Interviewer: The target is a FlgD Ig-like domain-containing protein from unclassified Acidobacteriota.

Target sequence: MSRIARGGVGRAGAACLLAALVTCGCGPSEVLRVSTLQLGRSLNPDNSVGTHTTRFKPDDTVYLSILSDEPGYGTIAVQWRLNGQVVSEATRDVSYTRDAATEFHLQNSGGFPAGTYRVDVRINGQPAGSREFRVES

Starting nanobody: QVQLQESGGGLVQPGGSLRLSCAASGSISSKDLVGWYRQAPGKQREPVAISLNEGEIFYAEPVKGRFTISRDNAQNKVYLQMNSLKPEDTAVYYCWLYRVSSESNSWGQGTQVTVSS

Computed backbone of the complex, before any changes:
């Protein structure tokens, strides 16, 4: 196994190797970077949030959209917390060759209890942002 | 304030089973959340199984298919059935209640589960 991944020459438009590298056919060479986190009651067709809010009713679905302005790869992990305690979590492996929106949602057919919630985002185990919201009757 | 008391922990061999019980000192509303968390030595407390009120259940990935949370509202008890136990399941297991009416957490004292040959 040749271990050149860190010693390789990384350049704009050259993601694989060498100064004359072209990114076509190589796929994303960088870890995904979050540009913004959106919360709301709905998604647009492109997975960005349509109806933005940080206040929800118990029977709402809470949508999180993670926007990325650049190509990138990684494992996105989200933890949903109620009053400090993780009550749900999910992960998704992604590999994007352009800007993207990655959606996660929190839903419960029996309705969510009132309280202060927080969603925390990590990419490859590293913190990548968070958002606080309320559920109120 | 609801008091929670766990029982049922102990020493078990890999592949074995245990059933944890959590007795609450008062009524658990169908709207309240109940759950089990665990903490291994040197690690942070982590969720194991969360009953999100009347039906939705979250299980942590390492325990899916092996652990089952349930509740008995008539007896104010919460259970965790743990099957196919592995050494990695060794931890102190804590019962948790989120009381919706007061927006407050309650925790039990914990019960030790040790999976070792």
């Amino acid at each position: 196994m040749s271990r050149i991944a860190r010693g390789g020459v990384g350049r704009a438009g050259a993601a694989c190797l060498l100064a004359a590298l072209v990114t076509c056919g190589c796929g994303p060479s960088e870890v995904l970077r979050v540009s913004t986190l959106q919360l709301g009651r709905s998604l647009n067709p492109d997975n960005s949030v349509g109806t933005h809010t940080t206040r929800f009713k118990p029977d709402d679905t809470v949508y999180l959209s993670i926007l990325s302005d650049e190509p990138g790869y990684g494992t996105i992990a989200v933890q949903w917390r109620l009053n400090g305690q993780v009550v749900s979590e999910a992960t998704r492996d992604v590999s994007y060759t352009r800007d993207a929106a990655t959606e996660f949602h929190l839903q419960n057919s029996g309705g969510f209890p009132a309280g202060t919630y927080r969603v925390d985002v990590r990419i490859n185990g590293q913190p990548a942002g968070s958002r606080e919201f309320r559920v109120e009757s | 304030q609801v008091q929670l008391q766990e029982s049922g922990g102990g020493l078990v061999q890999p592949g074995g089973s245990l059933r944890l019980s959590c007795a609450a000192s008062g009524s658990i509303s169908s709207k309240d959340l109940v759950g089990w968390y665990r903490q291994a030595p040197g690690k942070q407390r982590e969720p194991v199984a969360i009953s999100l009120n009347e039906g939705e259940i979250f299980y942590a990935e390492p325990v899916k298919g092996r652990f089952t949370i349930s509740r008995d509202n008539a007896q104010n008890k919460v259970y965790l059935q743990m099957n196919s136990l592995k050494p990695e399941d060794t931890a102190v297991y804590y019962c948790w209640l989120y009381r919706v009416s007061s927006e407050s957490n309650s925790w039990g004292q914990g019960t030790q589960v040790t999976v070792s040959s």

Designer: All structures and binding effects here are model predictions, so experiments might show something different.

Interviewer: The first round is L52->Q in the binder's CDR2, numbering sequentially along each chain. What happens?

Designer: It is predicted to weaken binding greatly. L52 rests against the target's V87 and N108, and its backbone hydrogen-bonds to N108. The glutamine variant cannot be placed reliably, so I can only infer that a polar amide suits this partly nonpolar spot poorly. The starting design remains the baseline.

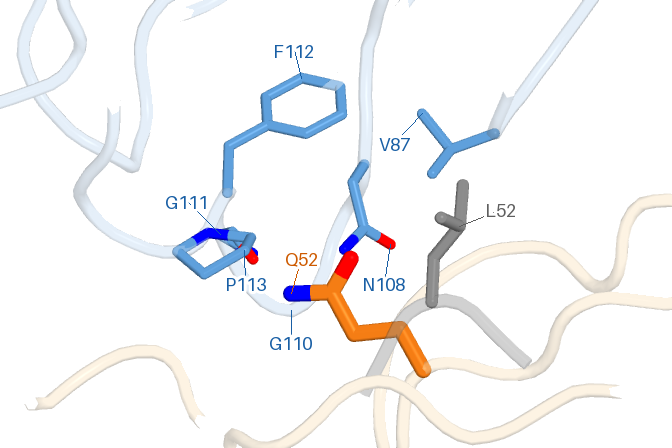
L52->Q is laid onto the baseline pose near target V87 and N108, with the old side chain gray, the new one orange and target residues blue. Throughout, dashed lines are the polar contacts of just the one model drawn; the text counts only contacts that most of the models share.

Interviewer: What about L33->Y/F58->Y, in CDR1 and CDR2?

Designer: The pair comes out behind in the prediction. Y33 keeps leucine's contact with target P113, reaches L82 and hydrogen-bonds to N108. However, F58 lies along the target strand at V87, S88 and E89, and Y58 retains only S88. That loss may outweigh the gains, though either replacement could be responsible.

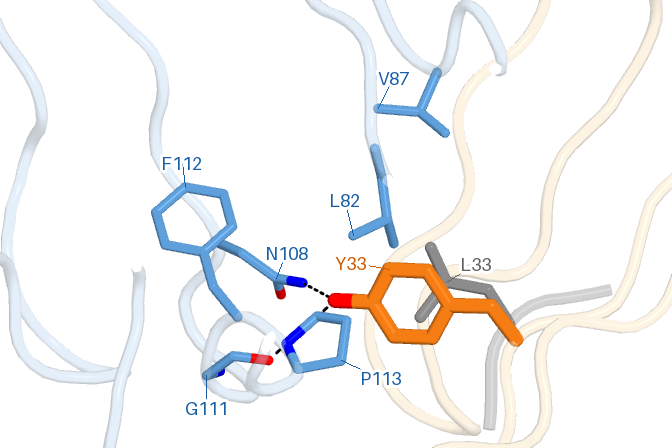
L33->Y is shown with target L82, N108 and P113.

Interviewer: How does E103->D in CDR3 fare?

Designer: Predicted affinity decreases sharply. E103 forms a salt bridge with target R134 and a backbone hydrogen bond to N83. No dependable pose emerges with aspartate. It has the same charge but is one carbon shorter, which suggests that reach matters here.

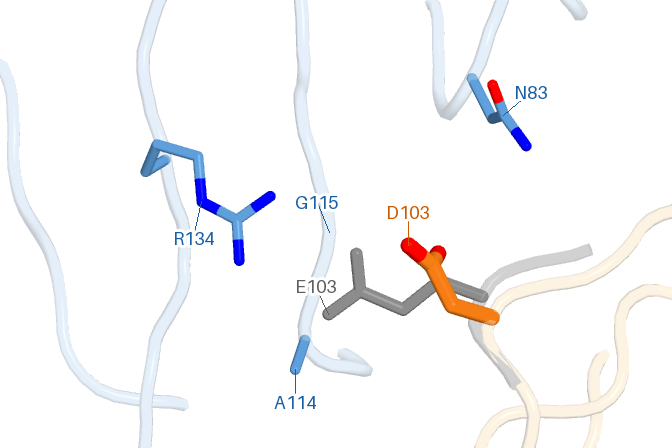
E103->D is overlaid on the baseline pose beside target N83 and R134.

Interviewer: And N53->S/Y98->W, in CDR2 and CDR3?

Designer: That is computed to be highly unfavorable. N53 hydrogen-bonds to the backbone of target G111, while Y98 sits against L82 and N83 and bonds to the backbone of A114. Serine may be too short, or tryptophan too bulky, but the variant's placement is too uncertain to tell.

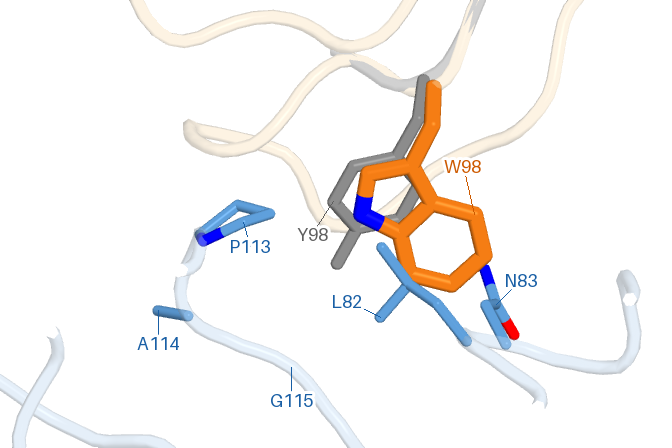
Y98->W is laid onto the baseline pose near target L82, N83 and A114.

Interviewer: What does I50->V do in CDR2?

Designer: Predicted affinity is essentially unchanged. Both side chains touch target V87, so isoleucine's extra carbon seems to add little. The baseline keeps I50.

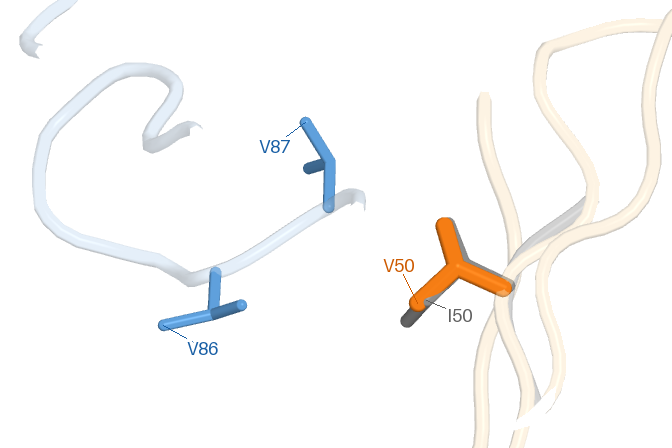
I50->V appears beside target V86 and V87.

Interviewer: How about L33->M/N53->L?

Designer: Together they are predicted to strengthen binding, and they enter the baseline. M33 keeps target P113 and adds V87, plausibly because its flexible, nonpolar chain reaches farther. L53 gives up the G111 bond but lies against the target loop at G110, F112 and P113, with a backbone hydrogen bond to N108. Elsewhere, binder N105 settles against target N83, while binder F58 loses V87. This round alone cannot divide the credit.

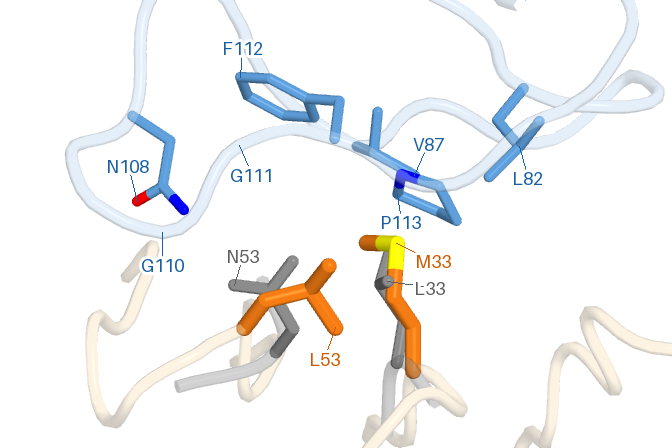
L33->M/N53->L is shown with target V87, N108, G110, F112 and P113.

Interviewer: From that baseline, what comes of N105->G in CDR3?

Designer: It is far inferior by the score, so N105 stays. Asparagine both touches target N83 and hydrogen-bonds to its backbone. Glycine removes the side chain and makes the chain more flexible, and either effect could explain why no convincing complex emerges.

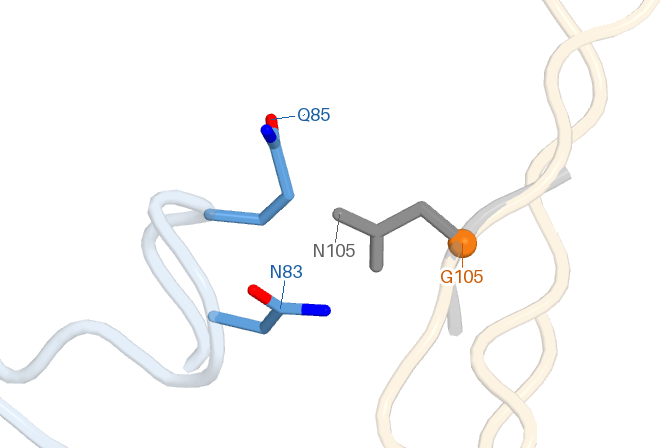
N105->G is overlaid on the baseline pose near target N83 and Q85.

Interviewer: And L53->W?

Designer: Predicted affinity decreases, and the baseline stands. Tryptophan spreads over the target loop from G110 to P113, but the backbone bond to N108 disappears. Binder L52 also stops packing against N108, as does N105 against N83. The large ring seems to gain its coverage by disturbing other contacts.

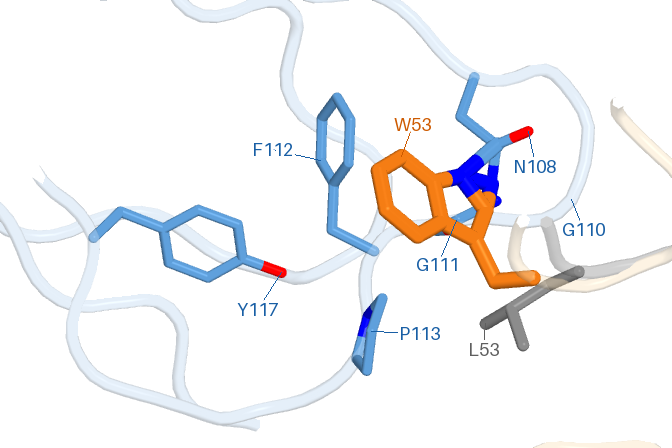
L53->W appears with target N108, G110, G111, F112 and P113.

Interviewer: What about L53->N, restoring the original residue?

Designer: It comes out ahead in the prediction and becomes the baseline. N53 touches target G110 and hydrogen-bonds to the backbones of G110 and G111, where glycines leave room for a small polar partner. Binder F58 regains V87, and N105 adds a hydrogen bond to N83. The design now differs from the start only by L33->M, so methionine earns the earlier credit, and leucine at 53 is a cost alongside it.

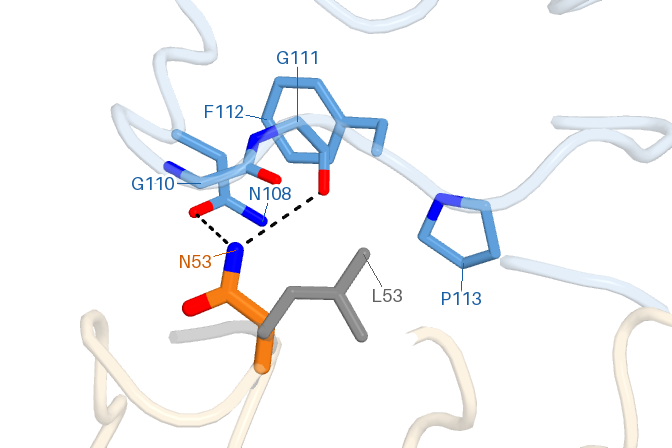
L53->N is shown beside target N108, G110 and G111.

Interviewer: How does N105->E turn out?

Designer: It is predicted to weaken binding substantially and is dropped. N105 is hydrogen-bonded and packed to target N83, whereas glutamate only grazes Q85. The binder shifts, separating its F58 from V87 and its Y98 from N83, and breaking E103's backbone bond to N83. Neither glutamate nor glycine offers a side-chain hydrogen-bond donor, which may be what this position needs.

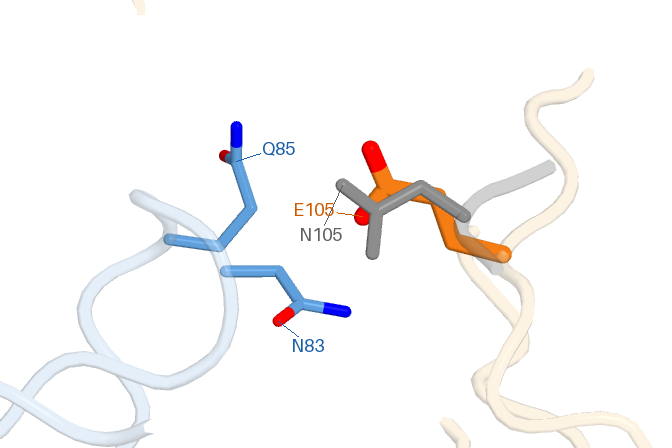
N105->E appears with target N83 and Q85.

Interviewer: What is the result of M33->V/Y98->V?

Designer: The pair falls far behind in the prediction. In the baseline, M33 touches target L82, V87 and P113, while Y98 touches L82, N83 and P113 and bonds to the A114 backbone. The variant has no trustworthy pose. Short valines probably cannot span these distances, though their separate effects are unknown.

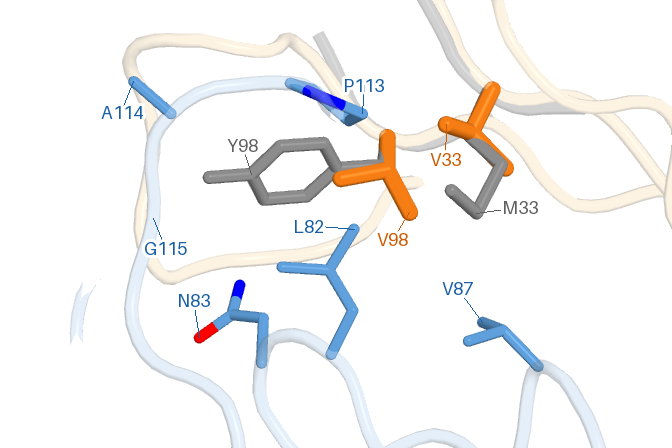
M33->V/Y98->V is laid onto the baseline pose near target L82, V87, P113 and A114.

Interviewer: And E56->F in CDR2?

Designer: That is computed to be favorable, and it joins the baseline. E56 touches target N108 and hydrogen-bonds to S109. Phenylalanine keeps N108 and trades the bond for contact with S88 and F112, while binder L52 gains F112 and P113. N53 loses its hold on target G110 and G111, so those hydrogen bonds appear dispensable here. I infer that the nonpolar cluster around F112 more than compensates.

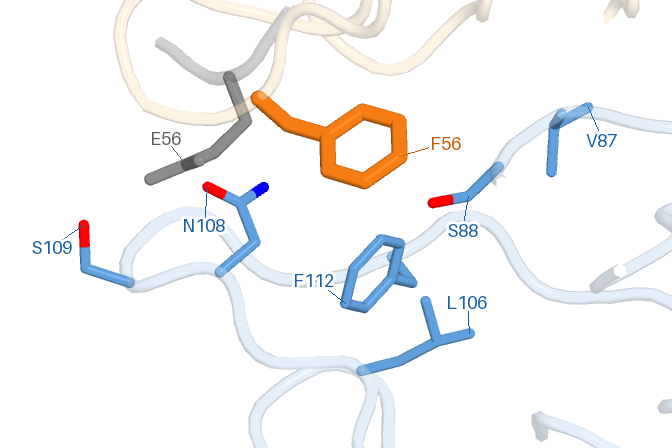
E56->F is shown with target S88, N108, S109 and F112.

Interviewer: How does F58->W/Y98->W compare?

Designer: It is much inferior by the score. F58 covers target V87, S88 and E89, and Y98 fits among L82, N83 and P113 while bonding to A114. With the larger rings, the binder finds no reliable placement. Both rounds containing Y98->W fare badly, which casts suspicion on it without isolating it.

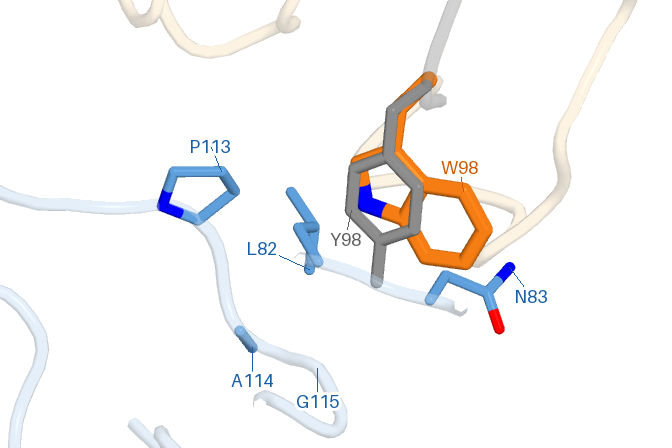
Y98->W is overlaid on the baseline pose beside target L82, N83, P113 and A114.

Interviewer: What about F56->Y/F58->Y?

Designer: It comes out about level in the prediction, so both phenylalanines stay. Y56 keeps target N108 and F112, loses S88 and gains a hydrogen bond to the V87 backbone. Y58 keeps S88 and E89 but loses V87. The gains and losses may simply cancel.

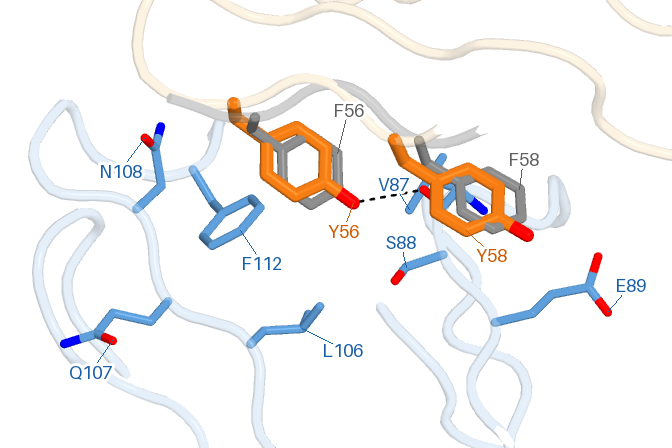
F56->Y/F58->Y appears with target V87, S88, E89, N108 and F112.

Interviewer: What happens with L52->K/Y98->A?

Designer: Predicted affinity decreases steeply, and neither is kept. L52 now lies against target F112 and P113, a nonpolar patch where lysine's charge would probably be costly. Alanine removes Y98's ring and the hydroxyl available to bond to A114. Without a credible pose, either explanation remains possible.

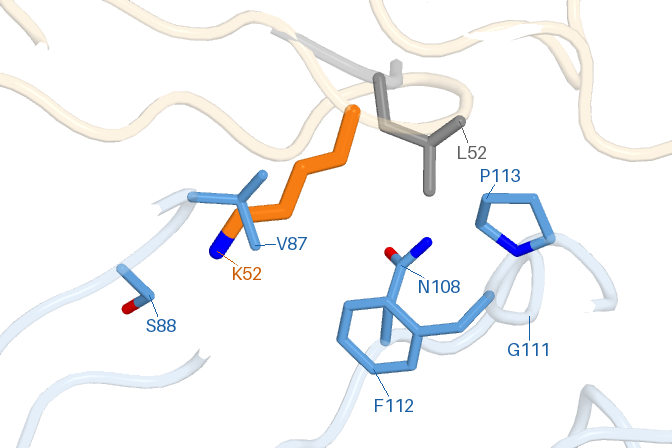
L52->K is laid onto the baseline pose near target V87, F112 and P113.

Interviewer: And K31->I/Y98->L, in CDR1 and CDR3?

Designer: This is computed to be strongly unfavorable. K31 only brushes target P113, whereas Y98 engages L82, N83, P113 and A114. Leucine is nonpolar but lacks both the flat ring and the hydroxyl, making it the likelier cause. The variant's pose is unresolved, though, and K31->I could contribute.

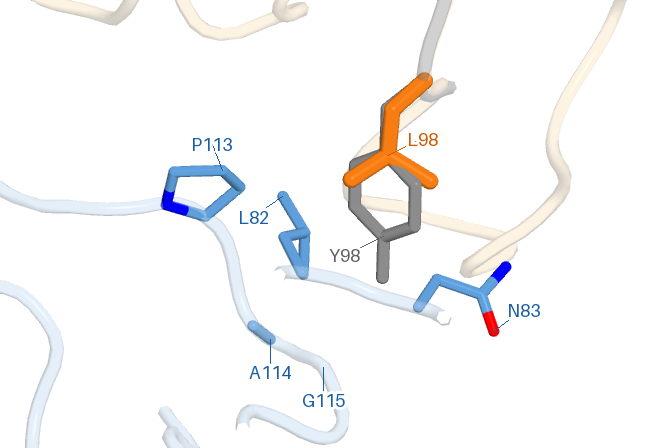
Y98->L is overlaid on the baseline pose beside target L82, N83, P113 and A114.

Interviewer: Which design is best overall?

Designer: The one carrying L33->M/E56->F. It comes out far ahead of the start in the prediction, with a confidently modelled interface.

Final sequence: QVQLQESGGGLVQPGGSLRLSCAASGSISSKDMVGWYRQAPGKQREPVAISLNEGFIFYAEPVKGRFTISRDNAQNKVYLQMNSLKPEDTAVYYCWLYRVSSESNSWGQGTQVTVSS

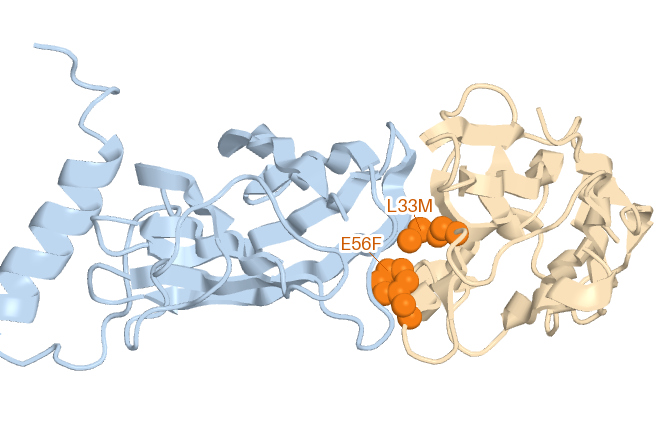
The whole final complex shows the target in pale blue and the binder in pale orange, with the L33->M/E56->F side chains as orange spheres.

Interviewer: What does this target want from a binder?

Designer: The predictions favor nonpolar coverage of the target's L82, V87, F112 and P113. On the binder, that means flexible methionine at 33, leucine at 52, isoleucine or valine at 50, and aromatic rings at 56 and 58, where paired phenylalanines and paired tyrosines do about equally well. Binder Y37, P47, W96 and W107 line the target strand from Q85 to V87, though no round varies them.

Around the target's N83, A114 and R134, the predictions favor precise polar partners: glutamate at binder position 103 for its reach, asparagine at 105 for its amide, and probably tyrosine at 98. Every variant lacking Y98 falls far behind, although each carries another replacement too. They also prefer asparagine at 53 to leucine or tryptophan. What they argue against is a polar residue at 52, a shorter acid at 103, and glycine or glutamate at 105.